A phenylalanine flanked by a histidine and a glutamate sits midway along a strand of our target, a bacterial Peptidase M24 domain-containing protein. A 91-residue minibinder pairs its first strand with that strand and lays its second helix alongside. All the structures and binding outcomes here are computed, and none has been measured.

Target: MIDVTRESLEKGIAQAIPGNYVGDIGNAVQTHAEANGFSVVRELVGHGIGTALHEEPQIPNYGKAKHGHLLSAGMCIAIEPMINFGTKDVFTGPDGWTILTKDGKPSAHFEHTIAITDNGPRILSVGTNG

Starting binder: SNHSYFLVYRLRLNVPGMVFDLRLNGLPGGKYLVRIRDKNGKVEERTFNSLEEAIKFLEDKRRYYRKQGDEMIAKIYESFIDMVRDLLKQQ

Predicted structure:
Amino acid sequence: MIDVTRESLEKGIAQAIPGNYVGDIGNAVQTHAEANGFSVVRELVGHGIGTALHEEPQIPNYGKAKHGHLLSAGMCIAIEPMINFGTKDVFTGPDGWTILTKDGKPSAHFEHTIAITDNGPRILSVGTNG
Amino acid sequence: SNHSYFLVYRLRLNVPGMVFDLRLNGLPGGKYLVRIRDKNGKVEERTFNSLEEAIKFLEDKRRYYRKQGDEMIAKIYESFIDMVRDLLKQQ
Repeated sequence: MIDVTRESLEKGIAQAIPGNYVGDIGNAVQTHAEANGFSVVRELVGHGIGTALHEEPQIPNYGKAKHGHLLSAGMCIAIEPMINFGTKDVFTGPDGWTILTKDGKPSAHFEHTIAITDNGPRILSVGTNG
Repeated sequence: SNHSYFLVYRLRLNVPGMVFDLRLNGLPGGKYLVRIRDKNGKVEERTFNSLEEAIKFLEDKRRYYRKQGDEMIAKIYESFIDMVRDLLKQQ
């Protein structure tokens, strides 16, 4: 499960290139996770971190290829798939923010911050205001 | 409480009876913070001057858990180390 979640994230990141769409990212994550018998949580989505467009766009970990917001060079985004061993259903735990699986089965949640560049996605290790 | 932190990677594993959480943050001055919430909920934070030093620390943790027979936890560290190595290669 850990390897599949990482692979799903990597496949999503590979789609984060100029000219692709947000749906290409989510589709790649979803397709790989489901092909391995796991499910993708819908309630947790990635998001944009651009200085020009704050909090846009949402980056679902599921969706249709070639759909949604157009990706362009200079965008910064977070991709954060949560992959469940069982069903996709989750609830918020007693602390008010921890997301737990309804069936009590394992989950893995990865998060990665990247910049979209003409030379492909680039891992961010510092803020983009640089 | 420190708003100058920049989240680079996060890995959280929820399994029955255990939540494990690993984070890598970028810090001012080209430094890095590694934060670990272990299987008992104990938090460990440590600052490094380089990715190579952070990787060495994480590798020591991975080897410890593998030697203890905690293969799932060792796999978590292995996966996280590979992600940190990808950042190192990019530099």

Each mutant makes replacements in the reference, the best binder so far, and is compared with it.

## Mutant 1: L13Q

Problem: Does L13Q make this a weaker binder?

Solution: Yes, it is predicted to be far weaker. In strand 1, L13 rests against target I2 and A108, a greasy patch that probably suits polar glutamine poorly. The mutant has no reliable pose.

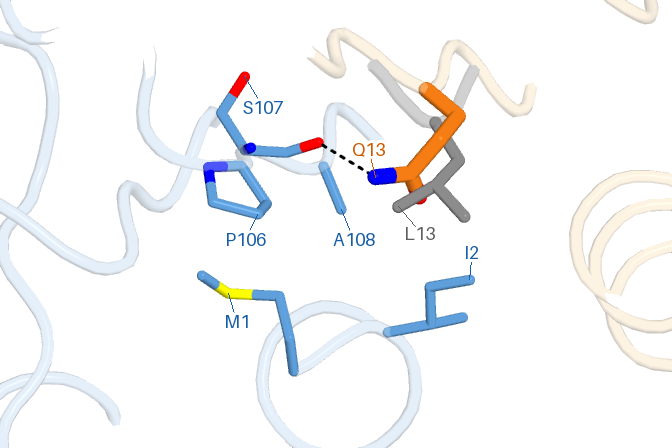
L13Q near target I2 and A108, with the old side chain gray, the new one orange and the target blue. Throughout, dashed lines are the polar contacts of just the one model drawn; some don't hold up in repeat predictions, and the text doesn't count them.

## Mutant 2: L7H/D86W

Problem: Would you keep L7H/D86W or drop it?

Solution: Drop it; predicted binding suffers badly. Binder L7 in strand 1 touches target E111, while D86 in helix 2 forms a salt bridge with target R6. Tryptophan cannot form that bridge, but without a trustworthy pose, neither replacement can be singled out.

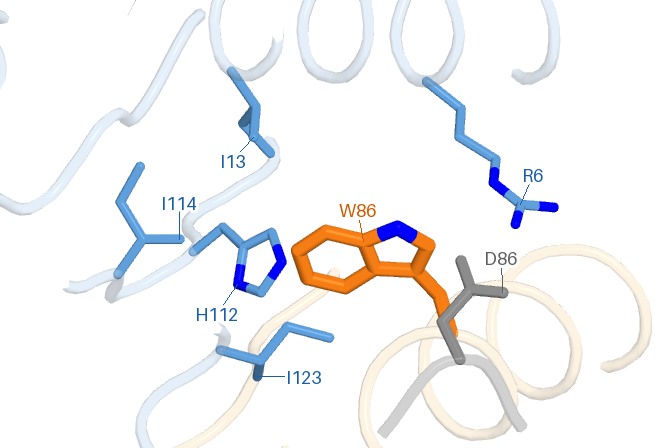
D86W, laid onto the earlier design's pose, near target R6 and I123.

## Mutant 3: V8Q/L11M

Problem: What does V8Q/L11M do to affinity?

Solution: It sharply lowers predicted affinity, and docking becomes uncertain. In the reference's strand 1, V8 meets target S125 and L11 meets target F110. Either longer, more flexible side chain might unsettle that fit.

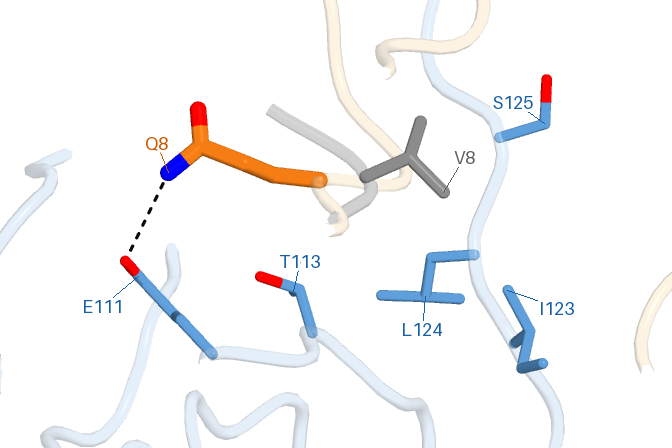
V8Q near target T113 and S125.

## Mutant 4: R10W/S79E

Problem: Does R10W/S79E weaken binding?

Solution: Yes, greatly, in a prediction that yields no dependable pose. Binder R10 pairs backbones with target E111, and S79 in helix 2 grazes target I2, R6 and F110. Tryptophan's bulk or a charge beside those hydrophobic residues could be responsible.

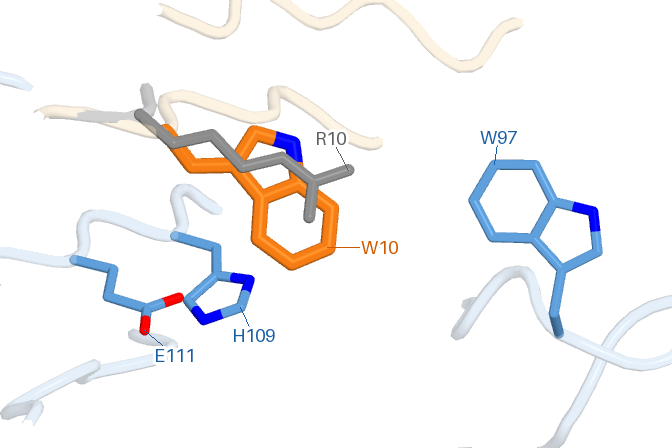
R10W near target W97, H109 and E111.

## Mutant 5: N14T/S79A

Problem: Would you keep N14T/S79A or drop it?

Solution: Keep it; predicted binding improves, making this the reference. T14 retains the backbone hydrogen bond to target S107, A79 grazes the same neighbours, and binder L13 loses its packing. The contacts don't explain the gain, though threonine generally suits strands and alanine helices.

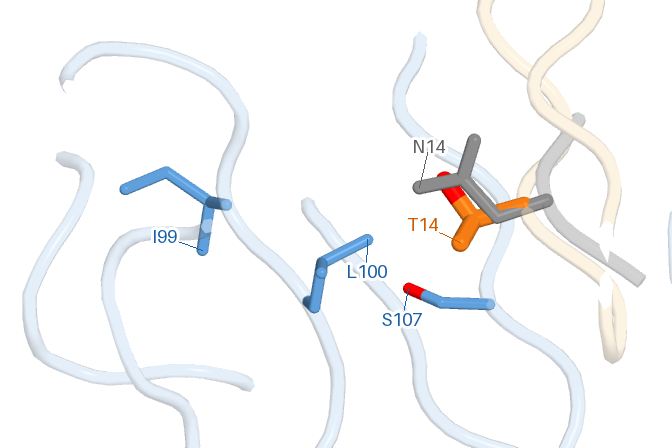
N14T near target L100 and S107.

## Mutant 6: L11Y

Problem: What does L11Y do to affinity?

Solution: It lowers computed affinity steeply. Leucine touches target F110, while tyrosine also reaches I2 and A108. Extra contact brings no benefit here, perhaps because the ring fits awkwardly in these surroundings.

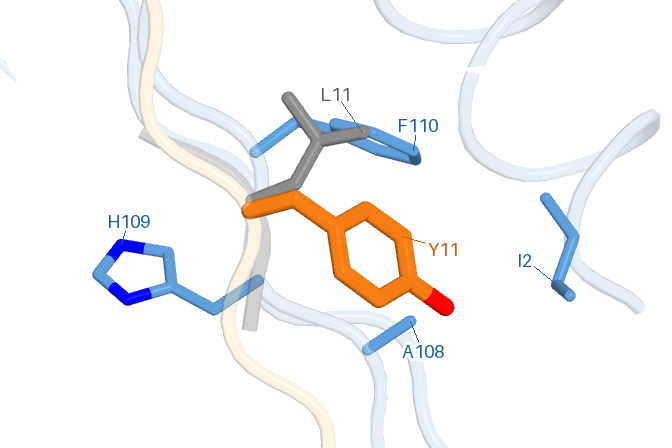
L11Y near target I2, A108 and F110.

## Mutant 7: L7V/P16N

Problem: Does L7V/P16N make a weaker binder?

Solution: Yes, it is predicted to be weaker. V7 keeps leucine's contacts with target E111 and T113, while loop residue 16 loses its faint touch on target G104. Binder L13 regains its packing, so the contacts offer no clear cause.

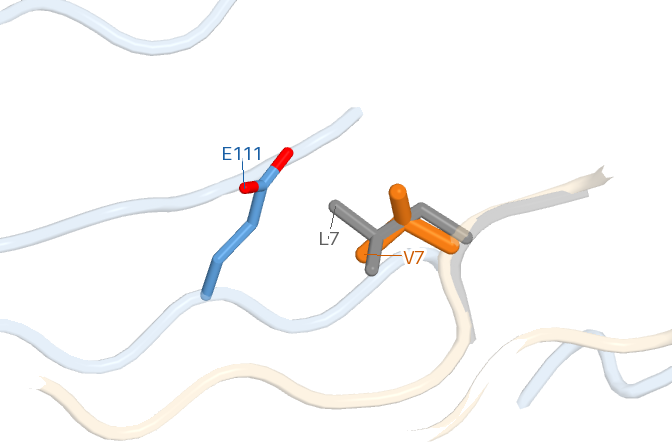
L7V beside target E111.

## Mutant 8: Y9L

Problem: Would you keep Y9L or drop it?

Solution: Either way; predicted binding hardly shifts, and the reference stays. In strand 1, tyrosine lies against target H112 and I123. Leucine keeps only H112, suggesting that this position's reach to I123 is dispensable.

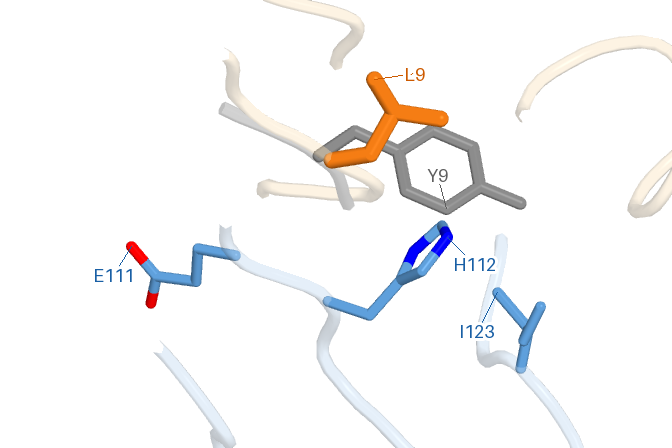
Y9L near target H112 and I123.

## Mutant 9: P16G/M83A

Problem: What does P16G/M83A do to affinity?

Solution: It raises predicted affinity and becomes the reference. Glycine, which is flexible and has the backbone NH that proline lacks, hydrogen-bonds to target G104. In helix 2, the smaller A83 still touches target F110, and binder Y9 gains contact with target L9 and F110. Either replacement could drive the gain.

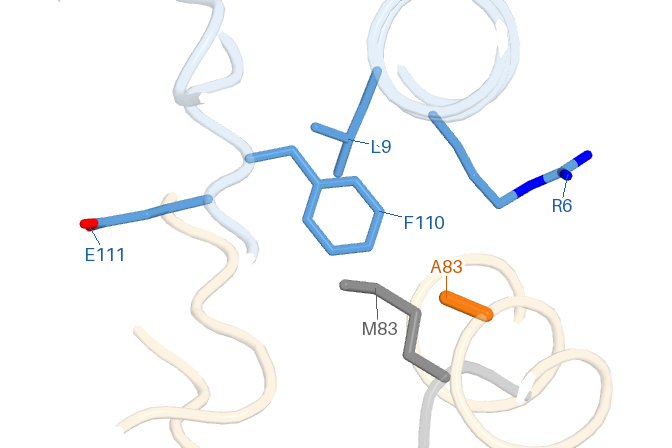
M83A near target R6, L9 and F110.

## Mutant 10: L7F

Problem: Does L7F weaken binding?

Solution: Yes, modelled binding is much weaker. Phenylalanine keeps the backbone hydrogen bond to target T113 but loses leucine's packing against E111 and T113. The rigid ring probably fits this spot poorly.

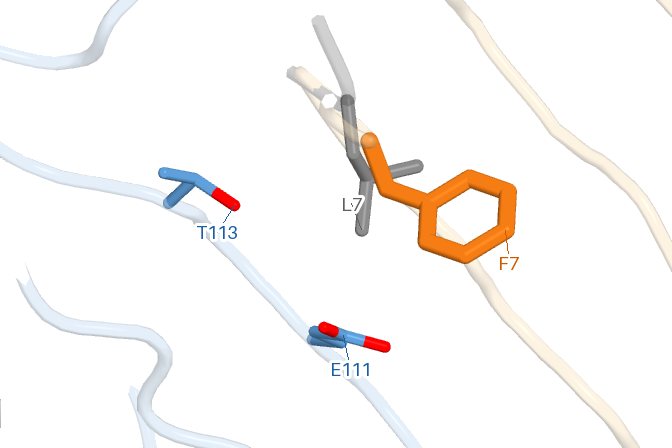
L7F near target E111 and T113.

## Mutant 11: S4Q/T14I

Problem: Would you keep S4Q/T14I or drop it?

Solution: Drop it; predicted binding suffers. Loop residue Q4 gains only a brush with target V126. I14 still pairs with target S107 but loses threonine's contact with L100, and binder G16 loses its bond to target G104. The larger isoleucine may disturb this end of the strand.

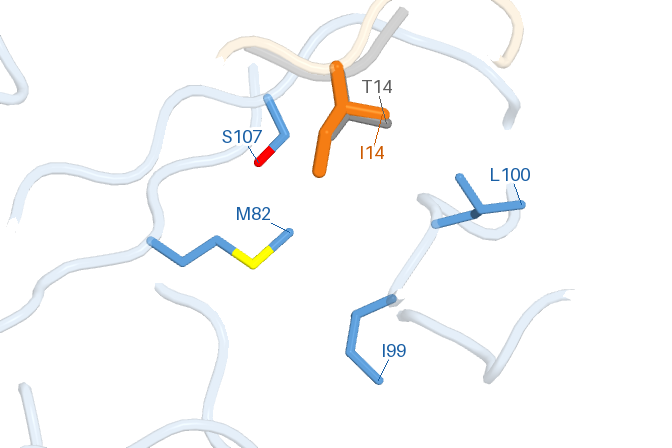
T14I near target L100 and S107.

## Mutant 12: T14K/G26Y

Problem: What does T14K/G26Y do to affinity?

Solution: It greatly lowers expected affinity. K14 preserves threonine's contacts, while Y26 in strand 2 newly reaches target V126 and G127. The binder shifts, losing its bond to target G104 and some strand 1 packing, which may outweigh the additions.

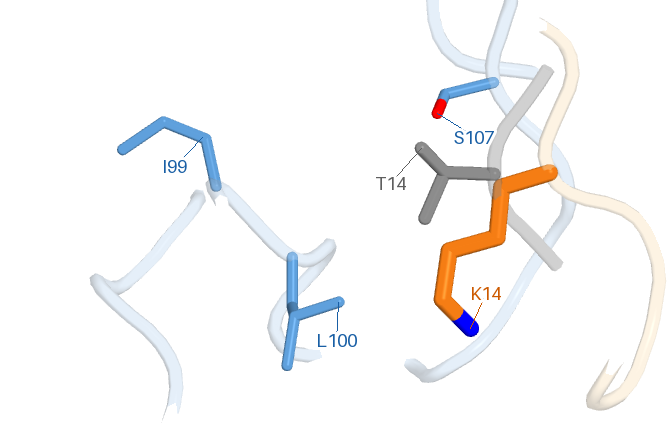
T14K near target I99, L100 and S107.

## Mutant 13: F6L

Problem: Does F6L make a weaker binder?

Solution: Yes, far weaker by prediction. Early in strand 1, F6 covers target L124 and S125, whereas leucine reaches only L124. A broad ring seems to suit this stretch better.

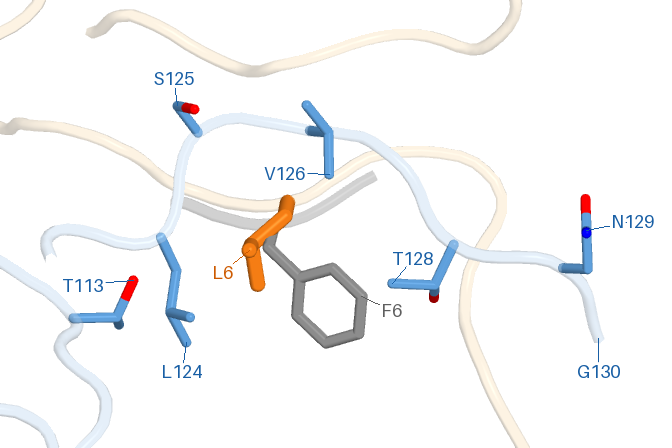
F6L near target L124, S125 and V126.

## Mutant 14: Y9F/L11A

Problem: Would you keep Y9F/L11A or drop it?

Solution: Either way; computed binding holds about steady, so the reference stands. F9 keeps target F110 and H112 while trading target L9 for E111, and A11 still touches F110. Packing gained by binder F6 and V8 may offset losses at L7, F80 and A83.

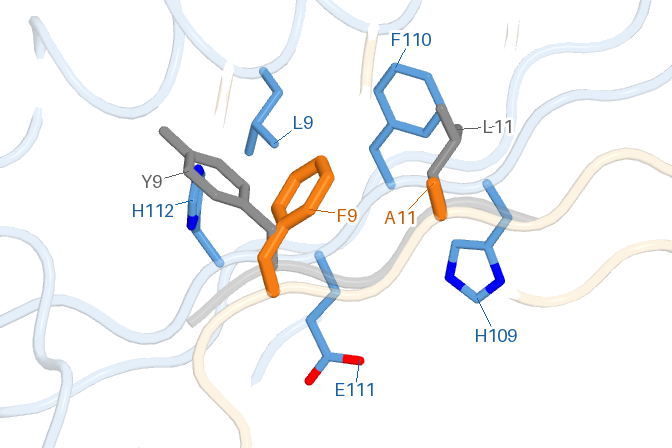
Y9F/L11A near target L9, F110 and H112.

## Mutant 15: L11Y

Problem: What does L11Y do to the affinity of the current reference?

Solution: It raises predicted affinity, and this mutant becomes the reference. The pose shifts, and tyrosine adds packing and a hydrogen bond with target H112 to the existing F110 contact. Mutant 6 differs only in lacking P16G/M83A, so that pair reverses the outcome. Plausibly, the smaller A83 leaves room for the ring.

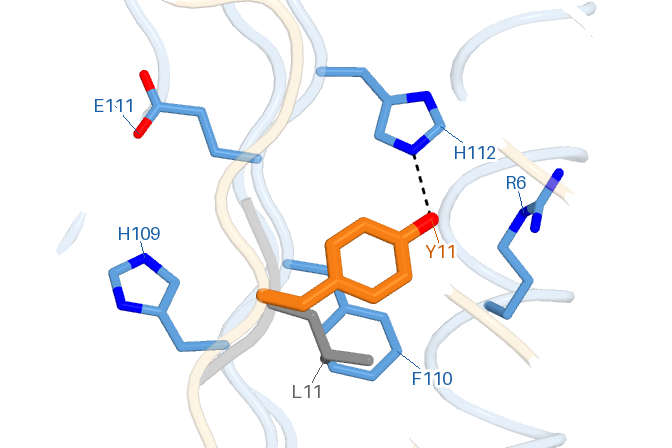
L11Y near target R6, F110 and H112.

## Mutant 16: Y11L/V19G

Problem: Does Y11L/V19G weaken binding?

Solution: Yes, predicted binding is far weaker. Leucine keeps target F110 but gives up H112, and the binder moves. In strand 2, G19 loses valine's light touch on target L100 and may also loosen the sheet.

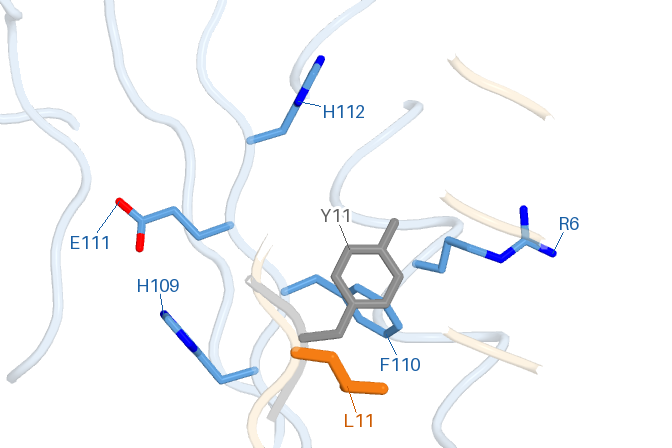
Y11L near target F110 and H112.

## Mutant 17: R10K/R12H

Problem: Would you keep R10K/R12H or drop it?

Solution: Drop it; modelled binding suffers heavily. Both strand 1 positions keep their backbone bonds, to target E111 and H109 respectively, and K10 even adds a salt bridge to E111. However, binder Y11 loses target H112 and binder K75 loses target I2, which may cost more.

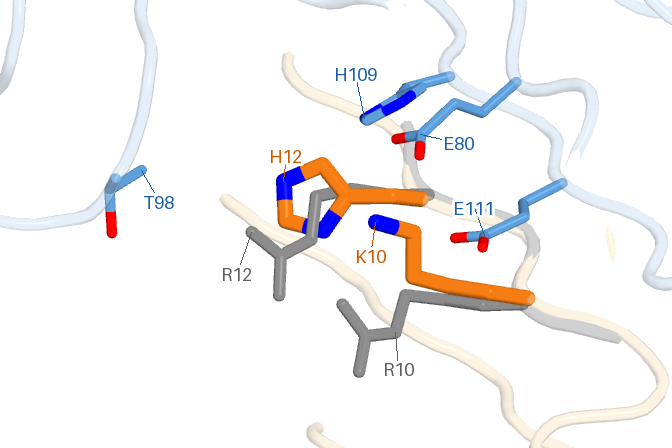
R10K/R12H near target H109 and E111.

## Mutant 18: V19G/A79R

Problem: What does V19G/A79R do to affinity?

Solution: It lowers predicted affinity drastically, leaving no credible pose. Binder A79 sits close to target R6, where arginine could bring crowding and repulsion. V19G, which removes a side chain skimming target T98 and L100, may contribute too.

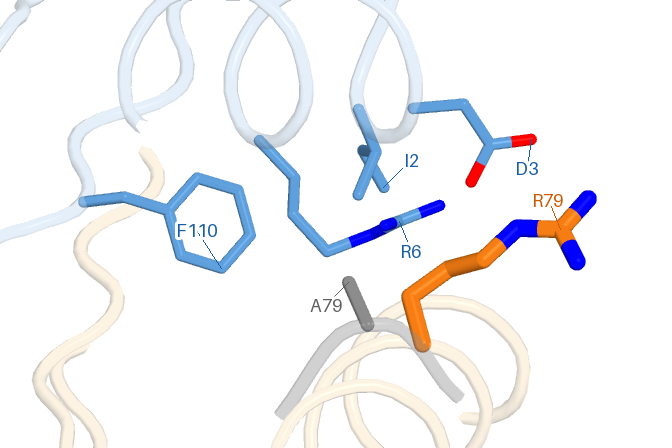
A79R near target I2, R6 and F110.

## What this target wants

The best design overall is mutant 15, carrying L11Y/N14T/P16G/S79A/M83A. It is predicted to bind far better than the start.

Final binder: SNHSYFLVYRYRLTVGGMVFDLRLNGLPGGKYLVRIRDKNGKVEERTFNSLEEAIKFLEDKRRYYRKQGDEMIAKIYEAFIDAVRDLLKQQ

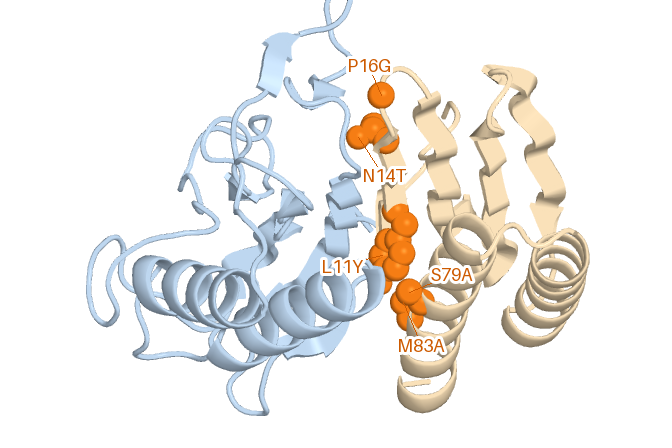
The final complex, with the target pale blue, the binder pale orange and side chains that differ from the start as orange spheres.

The predictions favor a binder strand whose backbone pairs through positions 8, 10, 12 and 14 with target T113, E111, H109 and S107, extended by glycine 16 bonding to target G104. Along that strand, they favor phenylalanine at 6, leucine at 7 and 13, and threonine at 14, with valine 8 and arginines 10 and 12 retained. Position 9 tolerates other hydrophobic side chains. Tyrosine at 11 can span target F110 and H112, but it helps only with P16G/M83A in place.

On helix 2, the favored design has small alanines at 79 and 83. Binder I76 covers target I2 and F110, K75 pairs with target D3, and L87 and Q90 meet target I123.

The predictions argue against glutamine at binder position 13, phenylalanine at 7 and leucine at 6. Large charged residues at 79 and glycine at 19 also look risky, although they appear only alongside other replacements.